# Designing a nanobody against a Vibrio HemN C-terminal domain protein

The target is a HemN C-terminal domain-containing protein from Vibrio.

Target sequence, possibly a single domain of the protein: MQSNLCLQLHSSLHMDSLTLLRYLTLQPMGICHFAEIQSSITDYLSHPIDKVLNTLQSSDCIHLKENRIALTDFGLDFVEMNNYT

Starting nanobody, numbered consecutively rather than by an antibody scheme: QVKLEESGGGSVQTGGSLRLTCAASGRTSSISATGWFRQAPGKEREFVSGIFRKGGLRGYADSVKGRFTISRDNAKNTVDLQMNSLKPEDTAIYYCAAIVREGSPGPPGFDFYWGQGTQVTVSS

In silico complex, binder last:
């Protein structure tokens, strides 16, 4: 399965992105408060959470509004592409 | 610019079933996820179940797993919650909620829209 080139991140950043996006798929409606995701997953990331969030926002995989993070259609596509590989 | 209307609430005995429907109108192509929340008297509103507009991923609160099933019909812009094996603890006002994309034009974002709620009462 070939990934979208703009979603092919550095190997460890790829895994961090997947970790964060998968966490969002388990949250109510794909939405989580920033503080909750920071406390829940920061220790499982190889990169600072701010870098992972900036990467995902720049790739349109998440949207940020106020203190909340929402999974987008592109973010869901990324997770689904990687669930069977 | 999205309106949500719930239907299907009512009263049933313990062990009974109900099916709730959430019908969306307006900018429905901008909905990314739809779900159900409930609020019992004296308690905070809690998540019940959610489904994304695309893909096969669904979410359920632990208290309803195995008893409730969420489904969608994108052509009709409806999301249904089939509630089986109902318990008195399921008594609540059930609210449909939707996440709607924003930022076209403008910065990317989202809004959270709510229906007015439908009462579900489960008697012992």
């Amino acid at each position: 399965m070939q990934s979208n080139l703009c979603l092919q991140l550095h190997s460890s950043l790829h895994m961090d992105s997947l970790t964060l996006l998968r966490y969002l798929t388990l949250q109510p409606m794909g939405i989580c408060h920033f503080a909750e995701i920071q406390s829940s997953i920061t220790d499982y990331l190889s990169h600072p959470i701010d870098k992972v969030l900036n990467t995902l926002q720049s790739s349109d995989c998440i949207h940020l509004k106020e203190n909340r993070i929402a999974l987008t259609d592109f973010g869901l596509d990324f997770v689904e592409m990687n669930n069977y590989t | 610019q999205v309106k949500l209307e719930e239907s299907g609430g009512g009263s049933v005995q313990t062990g009974g079933s109900l099916r709730l429907t959430c019908a969306a109108s307006g900018r429905t192509s901008s909905i990314s996820a739809t779900g159900w929340f409930r609020q019992a008297p004296g308690k905070e509103r809690e998540f019940v179940s959610g489904i994304f507009r695309k893909g096969g991923l669904r979410g359920y609160a632990d208290s309803v797993k195995g008893r409730f099933t969420i489904s969608r019909d994108n052509a009709k812009n409806t999301v249904d919650l089939q509630m089986n094996s109902l318990k008195p603890e399921d008594t609540a006002i059930y609210y449909c909620a939707a996440i709607v994309r924003e930022g076209s034009p403008g910065p990317p974002g989202f809004d959270f829209y709510w229906g007015q709620g439908t009462q579900v009462t489960v008697s012992s």

All structures and changes in binding described here come from prediction, not from experiment.

Round 1. L57K puts a charged lysine into the nanobody's CDR2 loop, replacing a leucine that rests against T25 and L76, both in target helices. The variant is predicted to bind more weakly than the starting design, which remains the parent. It cannot be placed reliably on the target, so its contacts are unknown. Plausibly, a flexible, charged side chain is a poor substitute for leucine on this largely nonpolar patch.

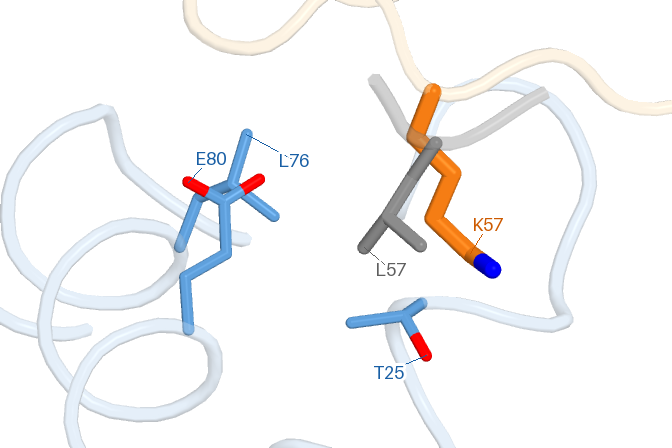
L57K beside target T25, L76 and E80, with the old side chain in gray, the new one in orange and target residues in blue. Here and below, any dashes link polar atoms that lie close in one sampled model; a bond that most other predictions lack is treated as absent in the text.

Round 2. G55L adds a leucine side chain to a CDR2 glycine that only grazes the target's E80. Predicted affinity decreases, and the substitution is dropped. Again no dependable model of the complex emerges. Leucine may be too bulky and greasy beside the acidic glutamate, or it may disturb a loop shape that glycine allows.

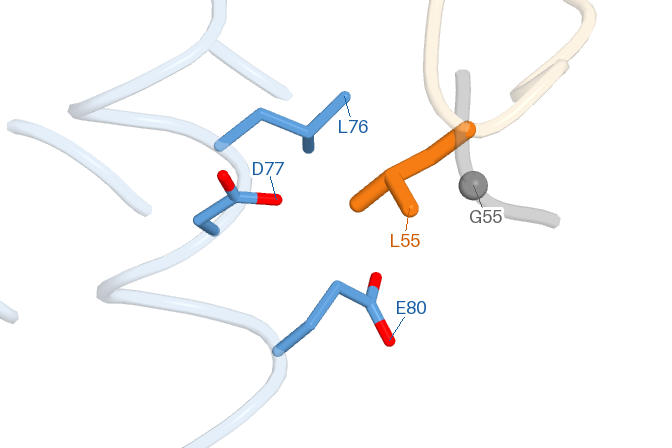
G55L with target residues L76, D77 and E80.

Round 3. I99V removes one carbon from a CDR3 isoleucine that lies against the target's hydrophobic M29 and I31. The variant is predicted to bind more tightly and becomes the parent. Valine touches the same target residues, so the contacts alone do not explain the gain. Perhaps the shorter side chain keeps the nonpolar match with less crowding.

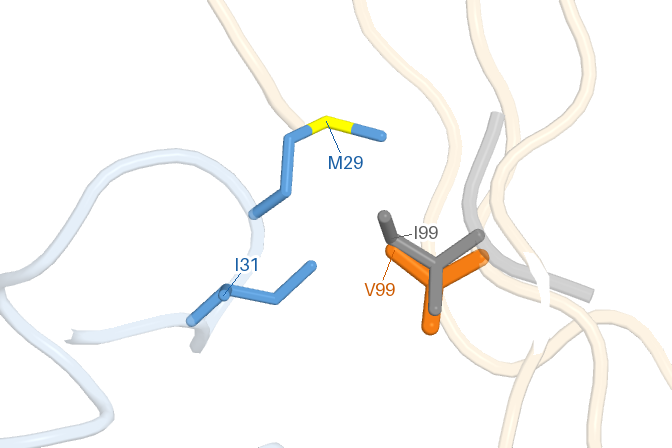
I99V with target residues M29 and I31.

Round 4. G55A gives a methyl group to the CDR2 glycine that brushes target E80. It underperforms the parent in silico, so glycine stays. Alanine makes the same marginal contact with E80 and finds no new partner. It may restrict the loop's backbone while offering nothing in return.

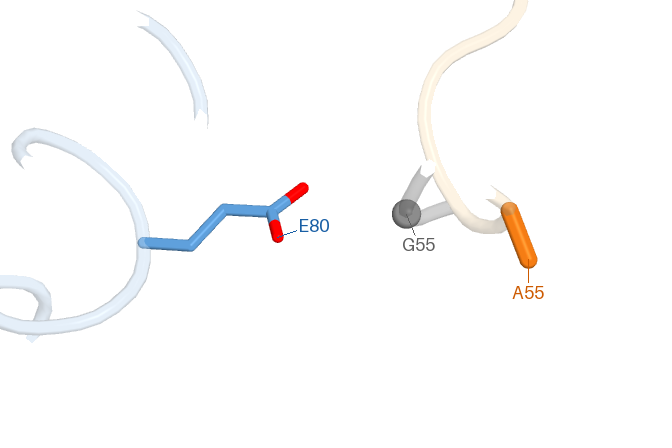
G55A next to target residue E80.

Round 5. F110L swaps an aromatic ring in CDR3 for a smaller, branched side chain. The phenylalanine lies across the target's strand residues I31, H63, L64, K65, R68 and A70, and its backbone forms a hydrogen bond with K65. Predicted affinity decreases sharply, and the parent is kept. The variant has no trustworthy placement, but leucine probably cannot cover the broad surface that the flat ring does.

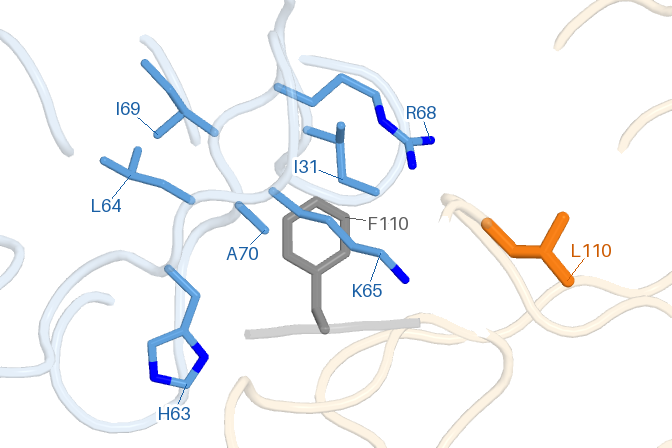
F110L laid onto the parent's pose, among target residues including I31, H63, K65 and R68.

Round 6. F110W enlarges the same ring, which spans the target strands from I31 to H63 and A70. The variant is predicted to bind more weakly and is set aside. Tryptophan keeps most of the contacts and adds a hydrogen bond to the backbone of target H63, but loses target L64. Elsewhere, binder R53 gains a salt bridge with target D73. These additions do not account for the decline, which may reflect a less comfortable fit for the larger ring.

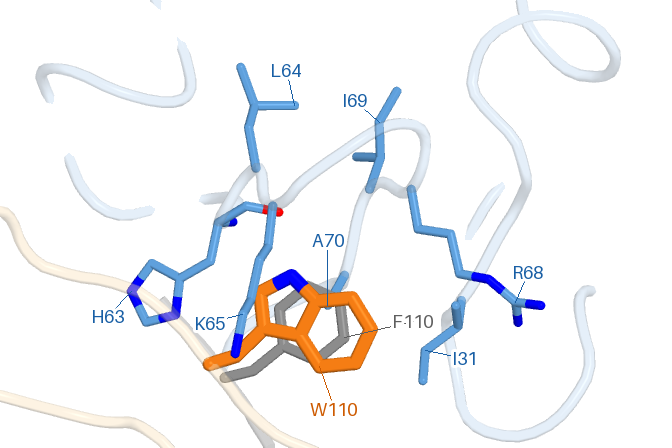
F110W among target residues including H63, L64, K65 and A70.

Round 7. F110I places isoleucine where the phenylalanine meets target I31, H63 and their strand neighbors. This substitution is expected to hurt badly, so F110 remains. The modelled complex is too uncertain to supply contacts. Like leucine, isoleucine is hydrophobic but has no flat face, which suggests that shape matters here as well as greasiness.

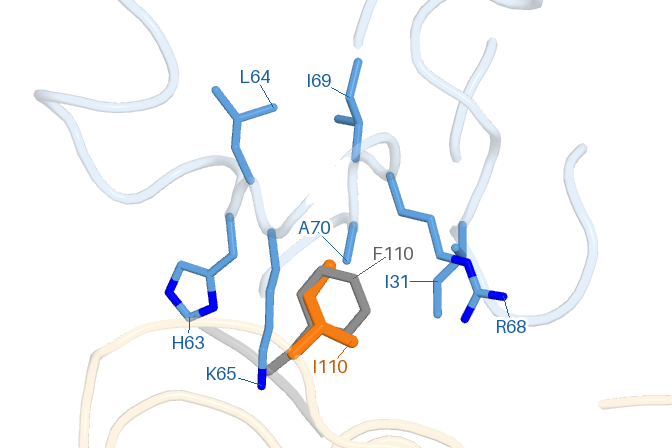
F110I among target residues including I31, H63, R68 and A70.

Round 8. G35I introduces a branched side chain at a CDR1 glycine that just reaches M29, in a target loop. The variant underperforms by a wide margin in silico and is discarded. No convincing bound arrangement is found. Target M29 already sits among binder side chains such as F52 and V99, so the room left by glycine may be space that it needs.

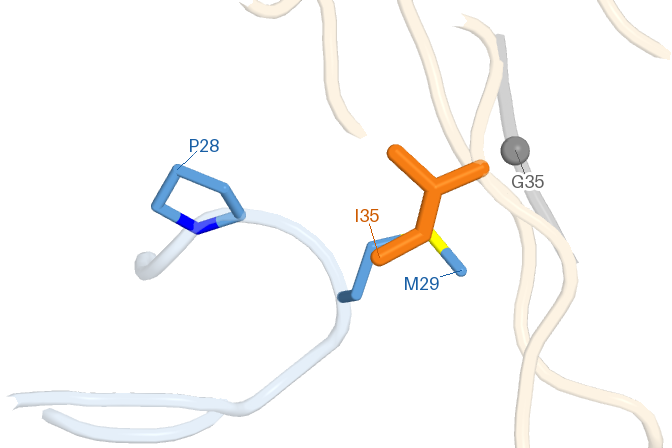
G35I laid onto the parent's pose, with target P28 and M29.

Round 9. R101H replaces a CDR3 arginine that touches target H63 and forms a salt bridge with target D73. Predicted affinity increases greatly, and the variant becomes the parent. Histidine contacts the target's H63 and T72, and makes hydrogen bonds to H63 and the backbone of L71. Binder R53 now pairs with target D73, while binder F110 loses its backbone hydrogen bond to target K65. The compact polar ring likely suits this spot better than a long arginine, and the acidic D73 still has a partner.

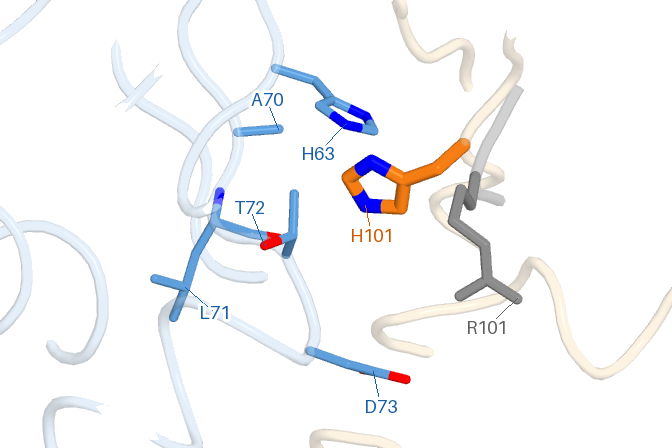
R101H with target residues H63, A70, L71, T72 and D73.

Round 10. G55A is tried on the new parent, where the glycine still makes only glancing contact with target E80. Predicted affinity is essentially unchanged, and the substitution is not kept. This time the methyl group reaches target L76. That small nonpolar contact may offset the cost of losing glycine, which would explain the difference from round 4.

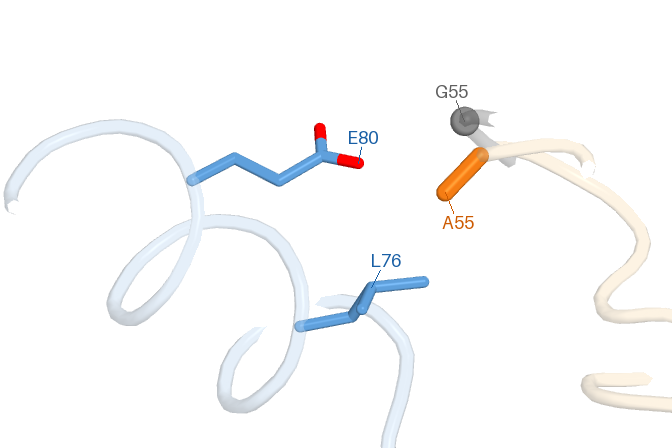
G55A with target residues L76 and E80.

Round 11. F52Y adds a hydroxyl to a CDR2 ring nestled among target T25, M29, G30, L71 and L76. The variant performs about as well as the parent in silico, and phenylalanine stays. Tyrosine retains those contacts and forms hydrogen bonds to the backbone of target T25 and G30. Polar groups must give up water to pair at an interface, so the new bonds may only repay that cost.

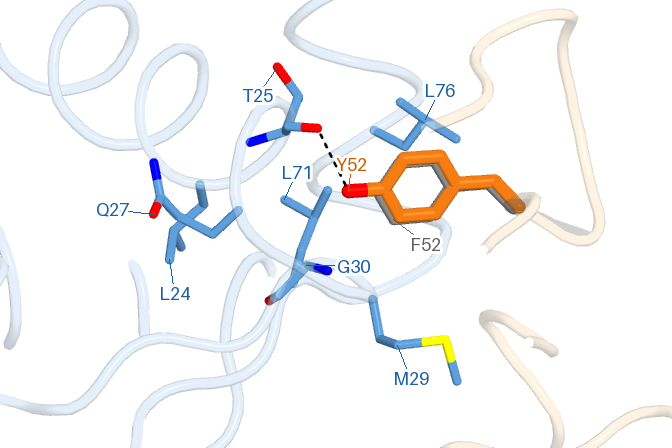
F52Y among target residues including T25, M29, G30 and L76.

Round 12. R53Y exchanges the CDR2 arginine that pairs with target D73 for an uncharged tyrosine. The variant is predicted to bind more weakly and is not carried forward. Tyrosine finds no lasting partner on the target. Binder K54, A97 and H101 pick up contacts with target D77, M29 and A70, respectively, while binder F47 loses touch with M29. The likeliest cause of the decline is the missing salt bridge, which these shifts apparently cannot replace.

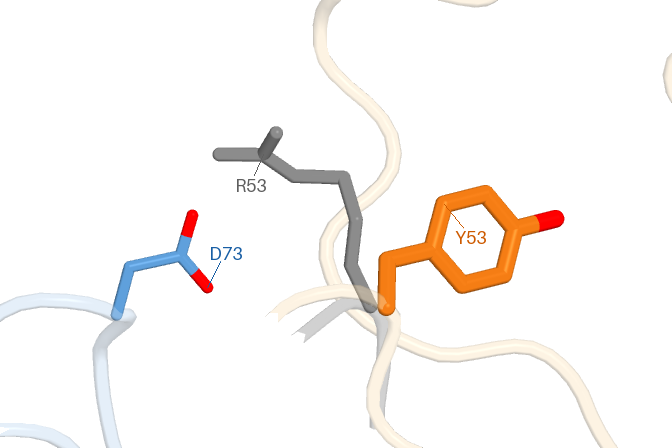
R53Y with target residue D73.

Round 13. F110K puts lysine in place of the CDR3 ring, which now covers target I31, H63, L64, K65, R68, I69 and A70. Predicted affinity decreases steeply, and the parent stands. The variant's position on the target is unresolved. Losing the ring may be explanation enough, given rounds 5 and 7, though a positive charge near target K65 and R68 could add repulsion.

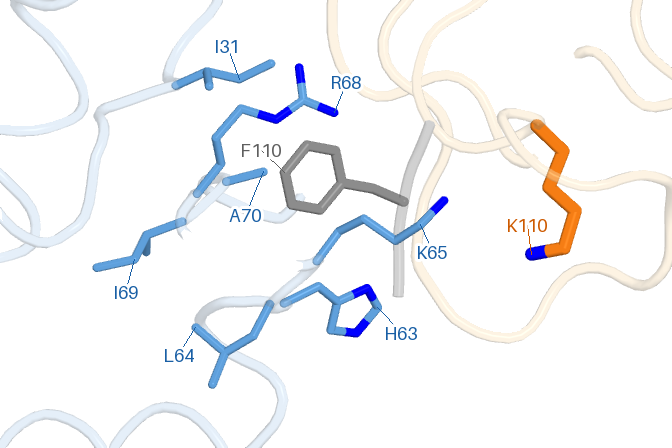
F110K laid onto the parent's pose, among target residues including I31, H63, K65 and R68.

Round 14. F112V shrinks another CDR3 phenylalanine, this one leaning on target M29 and I31. The variant outperforms the parent in silico and takes its place. Valine only skims target M29, I31 and R68, and binder F47 loses its contact with M29. Lighter contact does not itself explain the gain. One possibility is that the ring was crowding its neighbors and that CDR3 settles more easily without it.

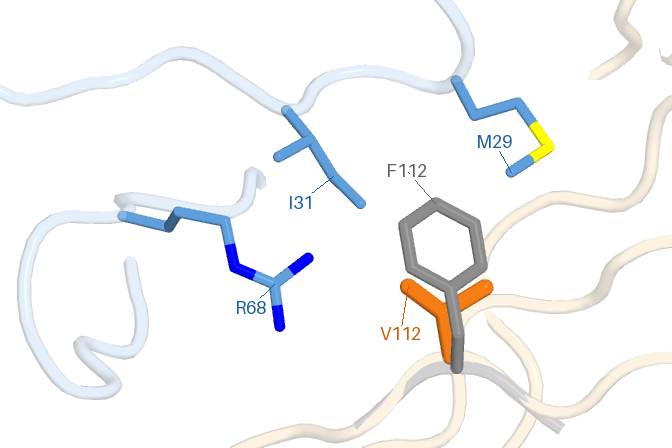
F112V with target residues M29, I31 and R68.

Round 15. F110L is repeated with H101 and V112 in the binder, where the ring still stretches over target I31, H63 to K65 and R68 to A70. The variant is predicted to bind far more weakly and is dropped. Leucine keeps target I31, H63, R68 and A70 but misses L64, K65 and I69. Binder G109 also loses its backbone hydrogen bond to target H63, and binder D111 moves its salt bridge from target K65 to R68. The ring therefore seems both to cover the strands and to hold the neighboring loop in position.

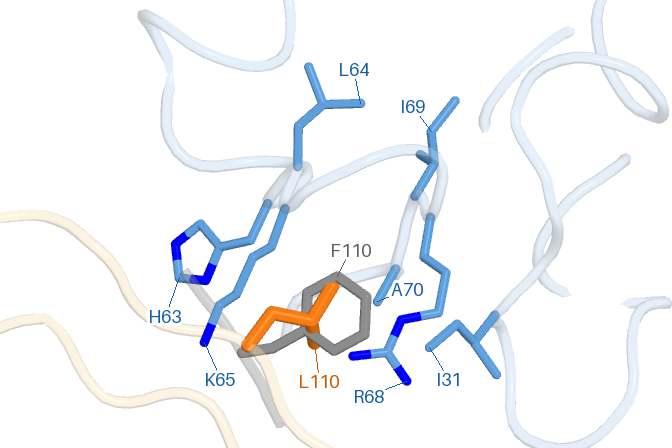
F110L among target residues including H63, L64, K65, R68 and I69.

Round 16. G35M puts a long, flexible methionine at the CDR1 glycine on the fringe of target M29. It is expected to hurt severely, and glycine is retained. The new side chain does make contact with M29, so the loss is not evident from the contacts. Taken with round 8, it suggests that bulk here crowds the interface, whether the side chain is branched or not.

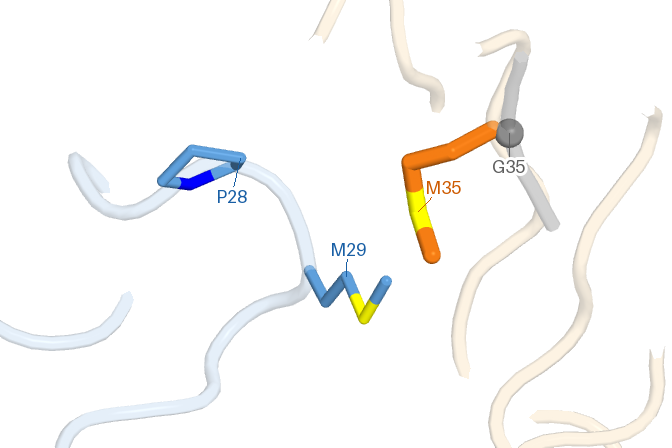
G35M with target residues P28 and M29.

Round 17. G55A returns on the parent carrying V112, with the CDR2 glycine again just brushing target E80. Predicted affinity holds about level, and the parent is unchanged. As in round 10, alanine meets target L76, and that contact probably does no more than balance a small cost to the loop.

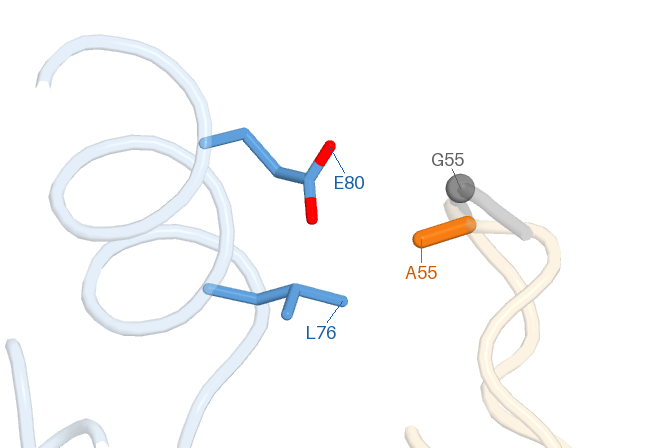
G55A beside target residues L76 and E80.

Round 18. F52Y is retried on this parent, whose CDR2 ring touches target T25, M29, G30, L71 and L76. It is expected to make little difference and is not adopted. Tyrosine again bonds to the backbone of target T25 and G30, but now loses contact with M29. Once more, the hydrogen bonds may merely compensate for burying a hydroxyl.

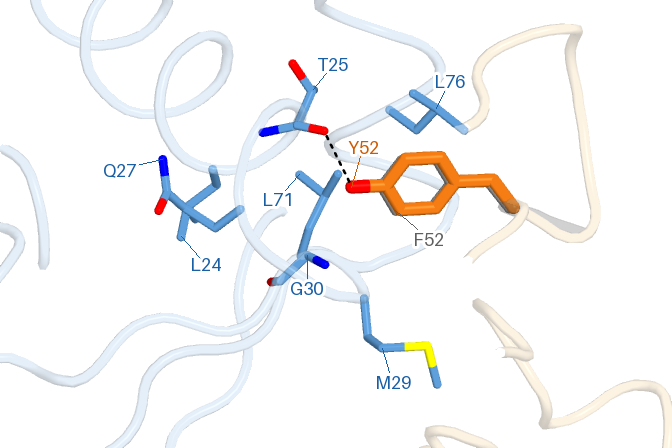
F52Y among target residues including T25, G30, L71 and L76.

The best design overall is I99V+R101H+F112V, which is predicted to bind far more tightly than the starting nanobody and has a confidently modelled interface.

Final sequence: QVKLEESGGGSVQTGGSLRLTCAASGRTSSISATGWFRQAPGKEREFVSGIFRKGGLRGYADSVKGRFTISRDNAKNTVDLQMNSLKPEDTAIYYCAAVVHEGSPGPPGFDVYWGQGTQVTVSS

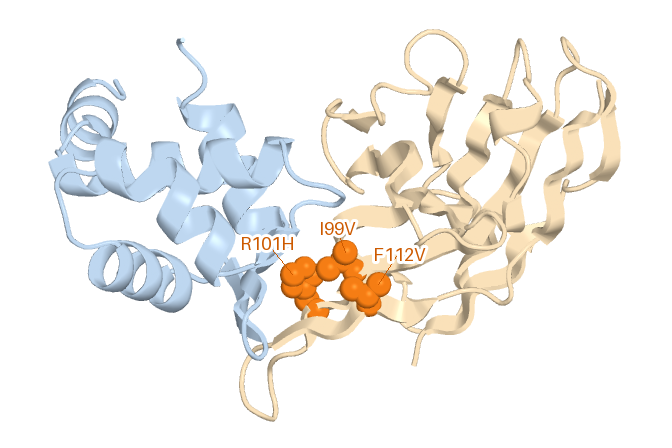
The whole final complex, with the target in pale blue, the binder in pale orange and the side chains of I99V+R101H+F112V as orange spheres.

The predictions favor an interface built on two nonpolar patches. Over the target's strands, binder position 110 prefers phenylalanine: tryptophan lowers predicted affinity, and leucine, isoleucine and lysine lower it much further. Beside it, binder P108 and G109 engage target H63, and D111 pairs with target K65. Around the target loop bearing P28 and M29, the binder supplies A33, F37, F47, F52, A97 and V99. Here the models prefer valine to the larger starting residues at binder positions 99 and 112, and accept either phenylalanine or tyrosine at 52.

For polar contacts, the predictions favor histidine at binder position 101, within hydrogen-bonding reach of target H63 and the L71 backbone, and arginine at 53 opposite target D73. Binder K54 pairs with target D77, although no round tests it. The models argue against bulk at binder position 35, lysine in place of leucine at 57, and leucine at 55, where even alanine at best matches glycine. Above all, they favor keeping the ring at 110, meeting the target's acidic helix residues with positive charge, and leaving its M29 enough room.